Biochemist: The target is a hemerythrin-like metal-binding domain protein from Clostridiaceae. Its site is a largely helical surface, together with the nearby N-terminal segment.

The target sequence is: MLIWKNEYSIGVDMIDKQHEHLFDIGNQAYELLKNELRVDKYDEIVQILEDLRQYTKFHFETEENYMAQINYLQLSDQKMEHENFIKKISDIDFRKLDENPNKYLDDILSFVFGWILDHVLNKDKLIAQNQG

The starting design, a 71-residue minibinder, is: SEQEAIFDLFVEMTSEENGISEETARKLLEENYAAARAEMGDEDVSSKQGYRVLMVKVMFKVDAIVEKLRQ

Here is the predicted structure of the unmutated complex.
Amino acid sequence: MLIWKNEYSIGVDMIDKQHEHLFDIGNQAYELLKNELRVDKYDEIVQILEDLRQYTKFHFETEENYMAQINYLQLSDQKMEHENFIKKISDIDFRKLDENPNKYLDDILSFVFGWILDHVLNKDKLIAQNQG
Amino acid sequence: SEQEAIFDLFVEMTSEENGISEETARKLLEENYAAARAEMGDEDVSSKQGYRVLMVKVMFKVDAIVEKLRQ
Repeated sequence: MLIWKNEYSIGVDMIDKQHEHLFDIGNQAYELLKNELRVDKYDEIVQILEDLRQYTKFHFETEENYMAQINYLQLSDQKMEHENFIKKISDIDFRKLDENPNKYLDDILSFVFGWILDHVLNKDKLIAQNQG
Repeated sequence: SEQEAIFDLFVEMTSEENGISEETARKLLEENYAAARAEMGDEDVSSKQGYRVLMVKVMFKVDAIVEKLRQ
């Protein structure tokens, strides 16, 4: 599971709290994956992925508004990366869960975790550095 | 290198999450790397993002091993 550390903070309280919440949602999905797939886990996993998609859209709006407020020069690049991630999550084909649920979930969650880490550690820290 | 820095981050996270030494976490991550890599097939893991995805898969395997040993 992802453990939040203060060194991941960019120094913007609202964004930092939202990053912690992204870790929490990802960890909820991870706990379901660790416990072998059962019939009830399918509906729970779909719900967690939907919660992640909705929360991520909200989070990106918050970041984009902040980036616009500080005149961040790479706002357009950030918006494109945000749109690409949302499209990827929205395009998840839940019918593939019926074919090989454990492998498909592992692939989805490893992509999501990898993206969250890259986003928090590399992309949003650039916003903080521009603040000085 | 960037991959070395990413690997070291996962050693730290795995150590802290599981309450094991970084030496033990590194050994377990190294021992499970090939299995996780095989599961990704022909996906590109040379990029920064691809390598992070791979290392998450390795970490998932190590976390499961440690959890079973504590049960």

How do they meet?

Structural biologist: Binder helix 1 lies by the target's N-terminus, while helix 3 runs across target Tyr30, Ser110, Phe113 and Asp118. All structures and binding outcomes here are computed, not measured. Each variant is built on and compared with the working design, the best so far.

Biochemist: What does F10Y do? Binder Phe10, in helix 1, rests against target Leu117.

Structural biologist: Predicted affinity falls, so Phe10 stays. The model cannot place this variant reliably, which leaves no contacts to explain the cost of the added hydroxyl.

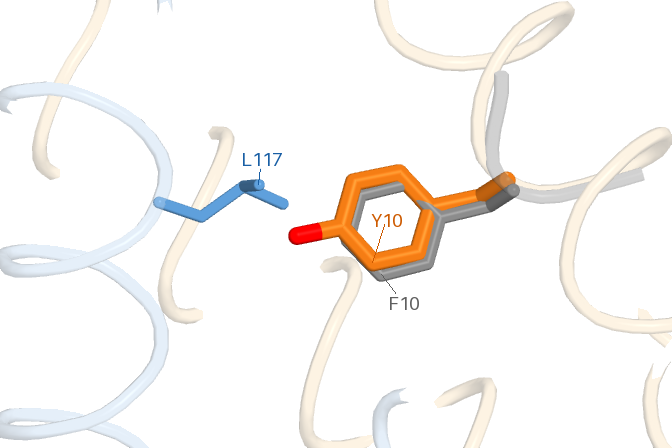
F10Y beside target Leu117, with the old side chain gray, the new one orange and target residues blue. Each close-up shows one of several predicted models, with close polar atoms joined by dashes; a bond that most other predictions lack is treated as absent in the text.

Biochemist: In helix 3, binder Arg52 forms a salt bridge with target Asp118. What about R52Y?

Structural biologist: Computed binding goes up sharply, and this becomes the working design. Tyr52 lies against target Gly114, Leu117 and Asp118 and hydrogen-bonds to Asn122. Glycine leaves an open patch on a helix surface, and covering it with a flat ring is probably worth more than an exposed salt bridge.

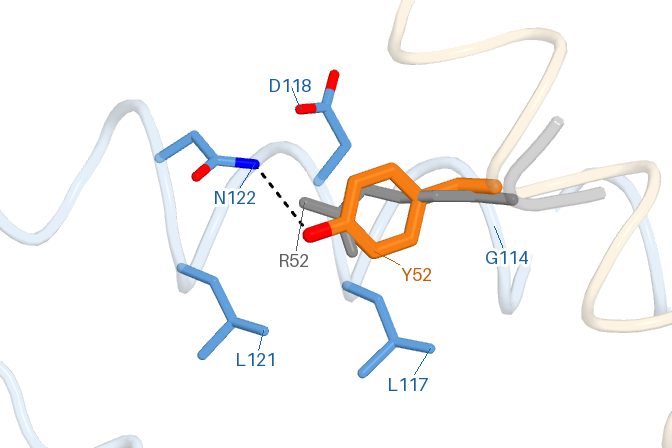
R52Y with target Gly114, Leu117, Asp118 and Asn122.

Biochemist: And M13Q+E17A, in helix 1? Binder Met13 only grazes target Tyr8 and Leu117, while binder Glu17 hydrogen-bonds to the backbone of target Met1.

Structural biologist: The calculation favors the pair, and both edits are carried forward. Gln13 hydrogen-bonds to target Tyr8 and the Ile3 backbone, and Ala17 touches that same isoleucine. This may hold the target's N-terminal segment better, though neither edit can be credited alone.

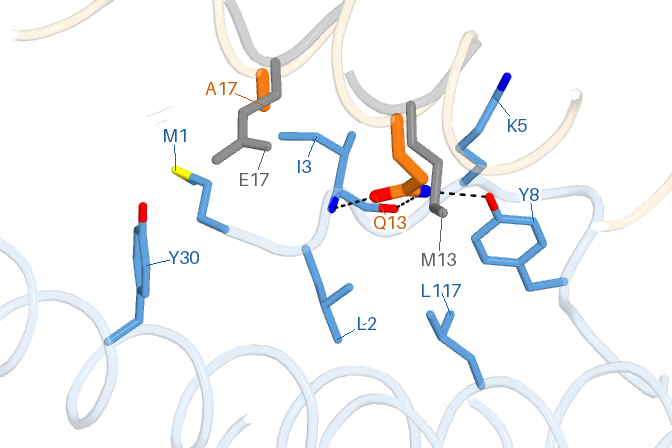
M13Q+E17A with target Met1, Ile3, Tyr8 and Leu117.

Biochemist: How does E2R+V56T fare? Binder Glu2 has no lasting target contact, and Val56, in helix 3, sits against target Ser110 and Phe113.

Structural biologist: It is less likely to bind, by the model, and is dropped. Arg2 finds no steady partner either. Thr56 keeps valine's contacts and adds a hydrogen bond to the backbone of target Gly114, which may not repay stripping water from its hydroxyl.

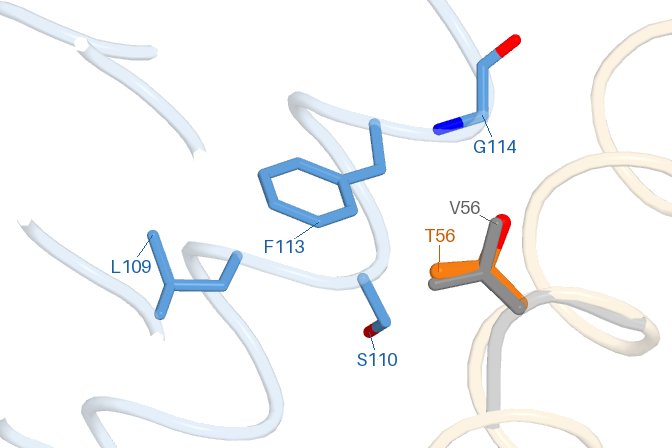
V56T with target Ser110, Phe113 and Gly114.

Biochemist: Q13M+Q49Y changes two binder glutamines: Gln13, bonded to target Ile3 and Tyr8, and Gln49 in helix 3, which touches target Trp115. What happens?

Structural biologist: Computed binding goes down, so both glutamines stay. Tyr49 reaches target Phe111, Gly114, Trp115 and Asp118, but Met13 only brushes its neighbors. The lost hydrogen bonds or the bulk at 49 could be responsible.

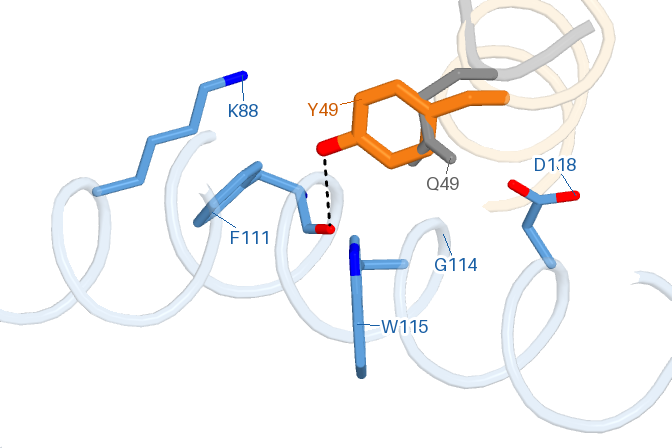
Q49Y with target Phe111, Gly114, Trp115 and Asp118.

Biochemist: What of E12D+K57Y? Binder Glu12 in helix 1 pairs with target Lys5, and binder Lys57 in helix 3 with target Asp106 and Asp107.

Structural biologist: The calculation disfavors it, and the working design stands. Asp12 keeps its salt bridge, whereas Tyr57 merely leans on target Asp106 and Ser110. Removing a positive charge beside two carboxylates seems the likelier cost.

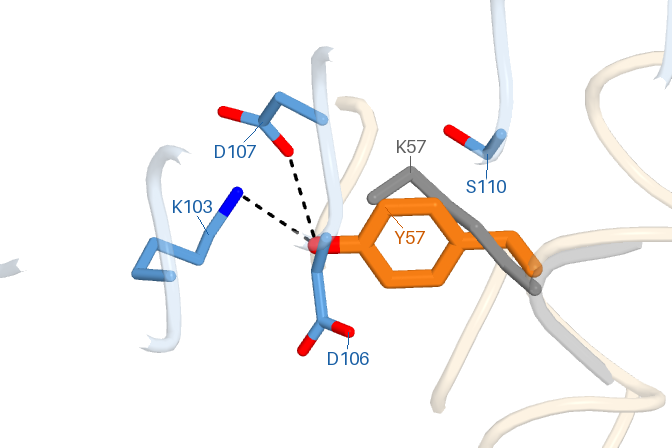
K57Y with target Asp106, Asp107 and Ser110.

Biochemist: And L9Y+E16I, in helix 1? Binder Leu9 touches target Tyr8 and Leu121, and binder Glu16 makes a salt bridge with target Lys5.

Structural biologist: Predicted affinity falls steeply, and neither edit is kept. Tyr9 hydrogen-bonds to target Tyr8 and also reaches Leu117, while Ile16 trades the salt bridge for contact with target Ile3. These contacts don't explain so large a drop. The ring may crowd the interface, or beta-branched isoleucine may suit the helix poorly.

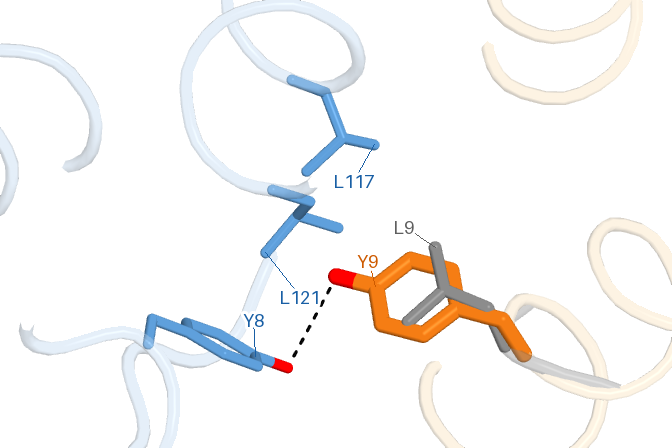
L9Y with target Tyr8, Leu117 and Leu121.

Biochemist: L9F+F60H changes that same leucine along with binder Phe60, which sits in helix 3 among target Tyr30, Leu33, Leu109, Ser110 and Phe113. What is the result?

Structural biologist: Computed binding goes down, and the variant is set aside. Phe9 keeps leucine's partners and adds target Leu117. His60 hydrogen-bonds to target Asp106, but of its old neighbors retains only Tyr30. A smaller, polar ring probably serves this hydrophobic patch poorly, though Phe9 may contribute.

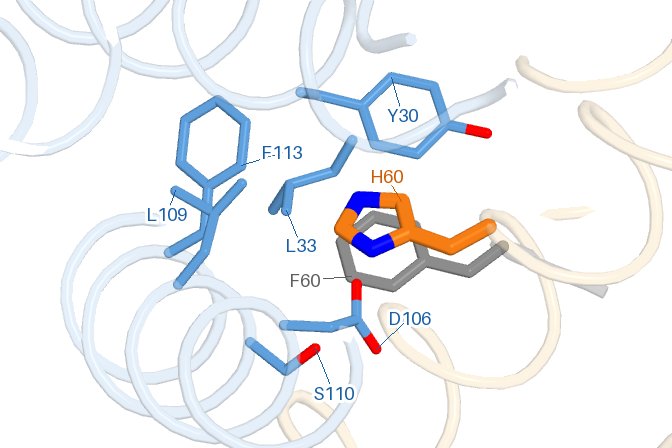
F60H with target Tyr30, Leu33, Asp106 and Phe113.

Biochemist: What about Q13I+V53T? Binder Gln13 has its hydrogen bonds to target Ile3 and Tyr8, and binder Val53, in helix 3, meets target Ser110 and Phe111.

Structural biologist: Predicted affinity is about the same, so the working design holds. Ile13 touches target Leu2, and Thr53 keeps only target Ser110. The glutamine's hydrogen bonds appear replaceable, perhaps by nonpolar contact, unless the two edits offset each other.

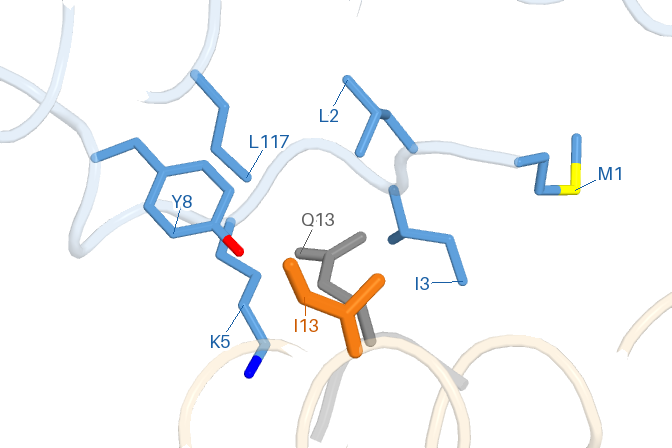
Q13I with target Leu2, Ile3 and Tyr8.

Biochemist: And E12N+V56L? Binder Glu12 pairs with target Lys5 but lies near the like-charged Glu7, and binder Val56 rests on target Ser110 and Phe113.

Structural biologist: By the model, binding is less likely, so neither is adopted. Asn12 hydrogen-bonds to target Lys5, and Leu56 touches target Leu2 and Phe113. Binder Phe60 meanwhile loses target Ser110 and Phe113, suggesting that the longer leucine displaces its neighbor one turn along the helix.

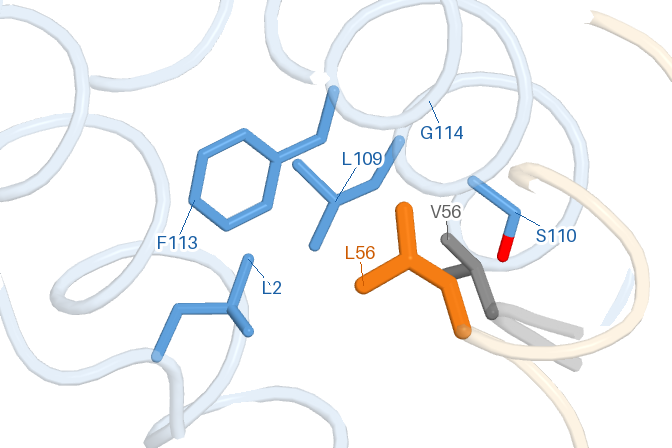
V56L with target Leu2, Ser110 and Phe113.

Biochemist: L9I+E12I replaces binder Leu9, against target Tyr8 and Leu121, and binder Glu12, by target Lys5 and Glu7. How does it compare?

Structural biologist: Computed binding hardly moves, and the edits are not kept. Ile9 retains target Leu121, and Ile12 lies along target Lys5. Losing an attraction and a repulsion together at position 12 may roughly cancel out.

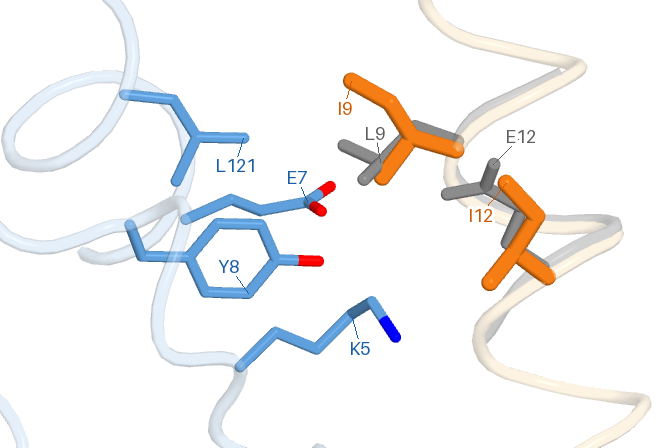
L9I+E12I with target Lys5, Glu7, Tyr8 and Leu121.

Biochemist: What does F60L do alone, given that the binder's ring spans the patch from target Leu33 to Phe113?

Structural biologist: Predicted affinity falls, and Phe60 remains. Leu60 reaches only target Tyr30 and Leu109. Being hydrophobic is apparently not enough here, and the patch seems to need the breadth of the ring.

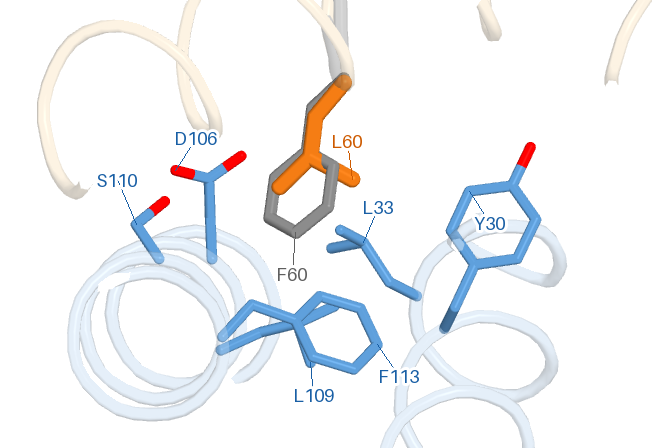
F60L with target Tyr30, Leu33, Leu109 and Phe113.

Biochemist: And E12L+D63N? Binder Glu12 has its bridge to target Lys5, and Asp63 in binder helix 3 hydrogen-bonds to target Tyr30 and the Met1 backbone.

Structural biologist: The calculation shows no real preference, leaving the working design as it is. Leu12 has no steady partner, and Asn63 keeps the bond to target Tyr30. Neither negative charge looks essential, and an amide can hydrogen-bond to tyrosine much as a carboxylate does.

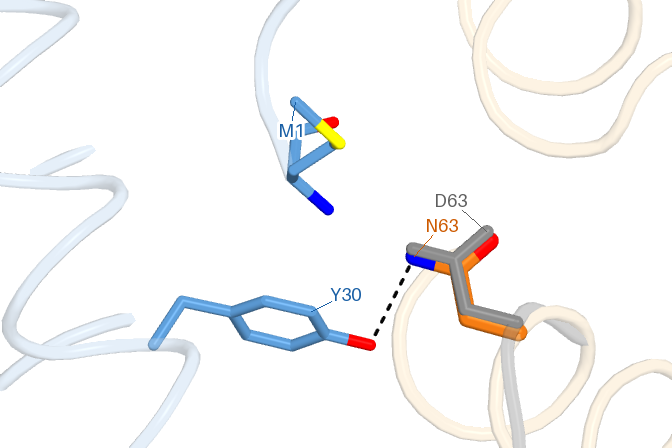
D63N with target Met1 and Tyr30.

Biochemist: How about E16T+F60L, changing binder Glu16, paired with target Lys5, and binder Phe60 in its hydrophobic patch?

Structural biologist: This variant is disfavored by the calculation and discarded. Thr16 touches target Ile3, and Leu60 again meets only target Tyr30 and Leu109. Since F60L alone lowers predicted affinity, this says little about threonine.

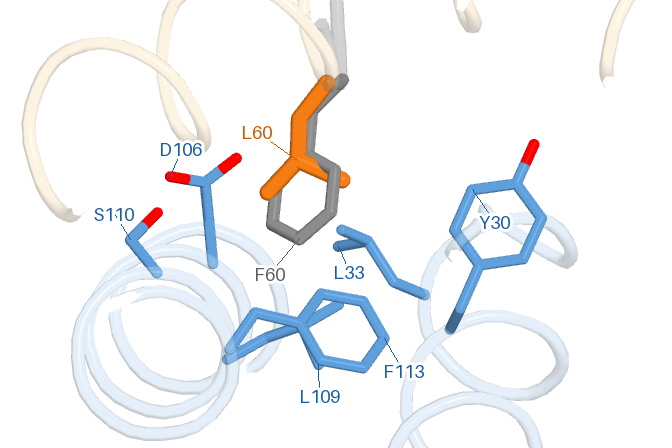
F60L with target Tyr30, Leu109, Ser110 and Phe113.

Biochemist: What about V56T by itself, where the binder's valine meets target Ser110 and Phe113?

Structural biologist: Computed binding goes down, so Val56 stays. The hydrogen bond to target Gly114 appears again, and binder Leu9 loses touch with target Tyr8. Threonine nearly matches valine in shape, so the likely cost is placing a polar group in a snug, largely nonpolar spot.

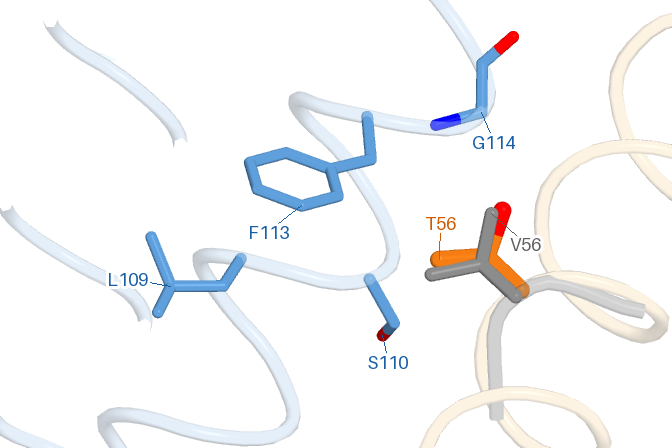
V56T with target Leu109, Ser110, Phe113 and Gly114.

Biochemist: And V53Y+F60E? Binder Val53 lies on target Ser110 and Phe111, and binder Phe60 on the patch around target Leu109.

Structural biologist: The model makes it less likely to bind, and it is not taken up. Tyr53 gains no new partners. Glu60 touches target Tyr30 and hydrogen-bonds to Ser110, but sits near Asp106. Charge repulsion and lost hydrophobic contact plausibly both hurt, although the tyrosine's share is unknown.

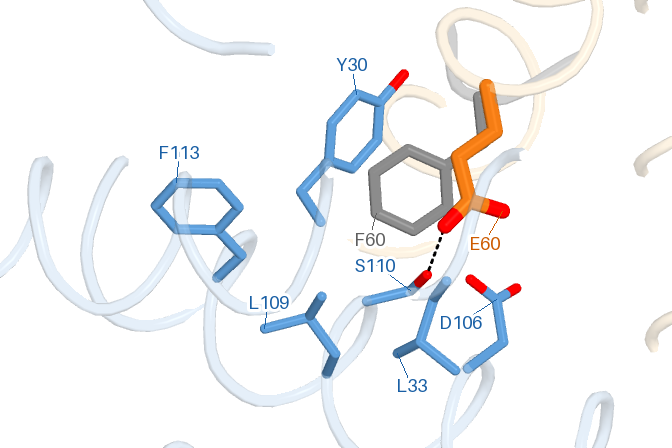
F60E with target Tyr30, Asp106 and Ser110.

Biochemist: What does E16L+Q49A do? Binder Glu16 has its salt bridge to target Lys5, and binder Gln49 touches target Trp115.

Structural biologist: Predicted affinity rises, and both edits enter the working design. Leu16 lies against target Ile3 and Lys5, and Ala49 against target Phe111. The binder also shifts, bringing its Ile6 onto target Asp118 and its Leu9 onto target Leu117 and Asn122. Both new residues favor helices and may allow closer seating, but their effects can't be separated.

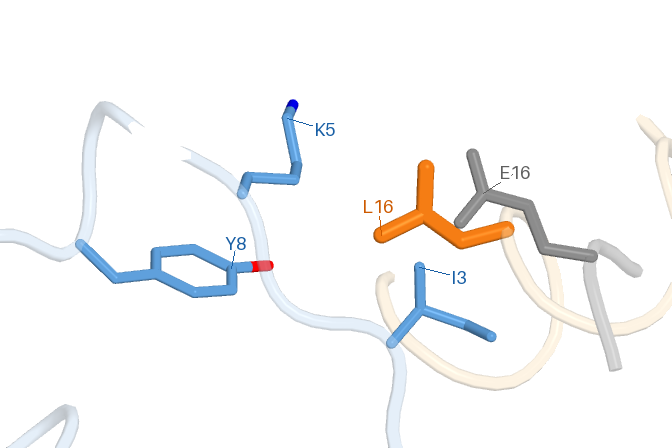
E16L with target Ile3, Lys5 and Tyr8.

Biochemist: Which design comes out best overall?

Structural biologist: The one carrying M13Q+E16L+E17A+Q49A+R52Y. Its predicted binding is far better than that of the starting design, and its interface is modelled with confidence.

Its sequence is: SEQEAIFDLFVEQTSLANGISEETARKLLEENYAAARAEMGDEDVSSKAGYYVLMVKVMFKVDAIVEKLRQ

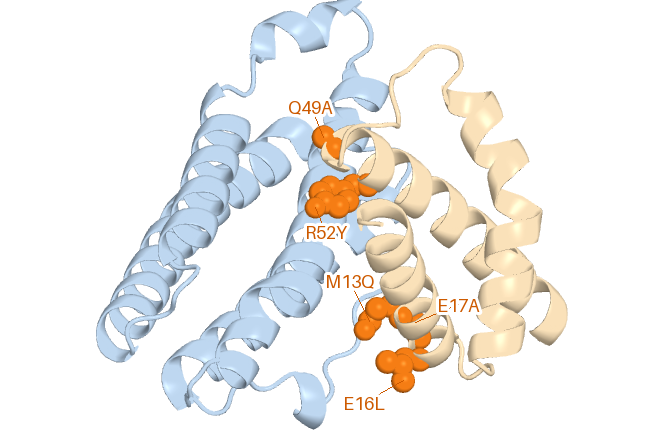
The final complex, with the target pale blue, the binder pale orange and the side chains that differ from the start as orange spheres.

Biochemist: So what does this target want from a binder?

Structural biologist: On binder helix 3, the predictions favor two aromatic rings with a small hydrophobic residue between them. Tyr52 covers target Gly114, Val56 fits against target Ser110 and Phe113, and Phe60 ends up on target Tyr30, Leu33 and Lys34. Single edits support all three, as well as Phe10 in helix 1, beside target Leu117.

The evidence from paired edits is softer. It favors binder Gln13, Leu16 and Ala17 around the target's N-terminal segment, alanine at 49, and lysine at 57 near the target's acidic residues. Binder position 12 tolerates losing its charge, and 63 accepts an amide that still bonds to target Tyr30.

The predictions argue against tyrosine at binder position 10, threonine at 56 and smaller or polar residues at 60, and less certainly against extra bulk at 56 or rings at 9. On this surface they tend to favor well-fitted packing over simply adding hydrogen bonds.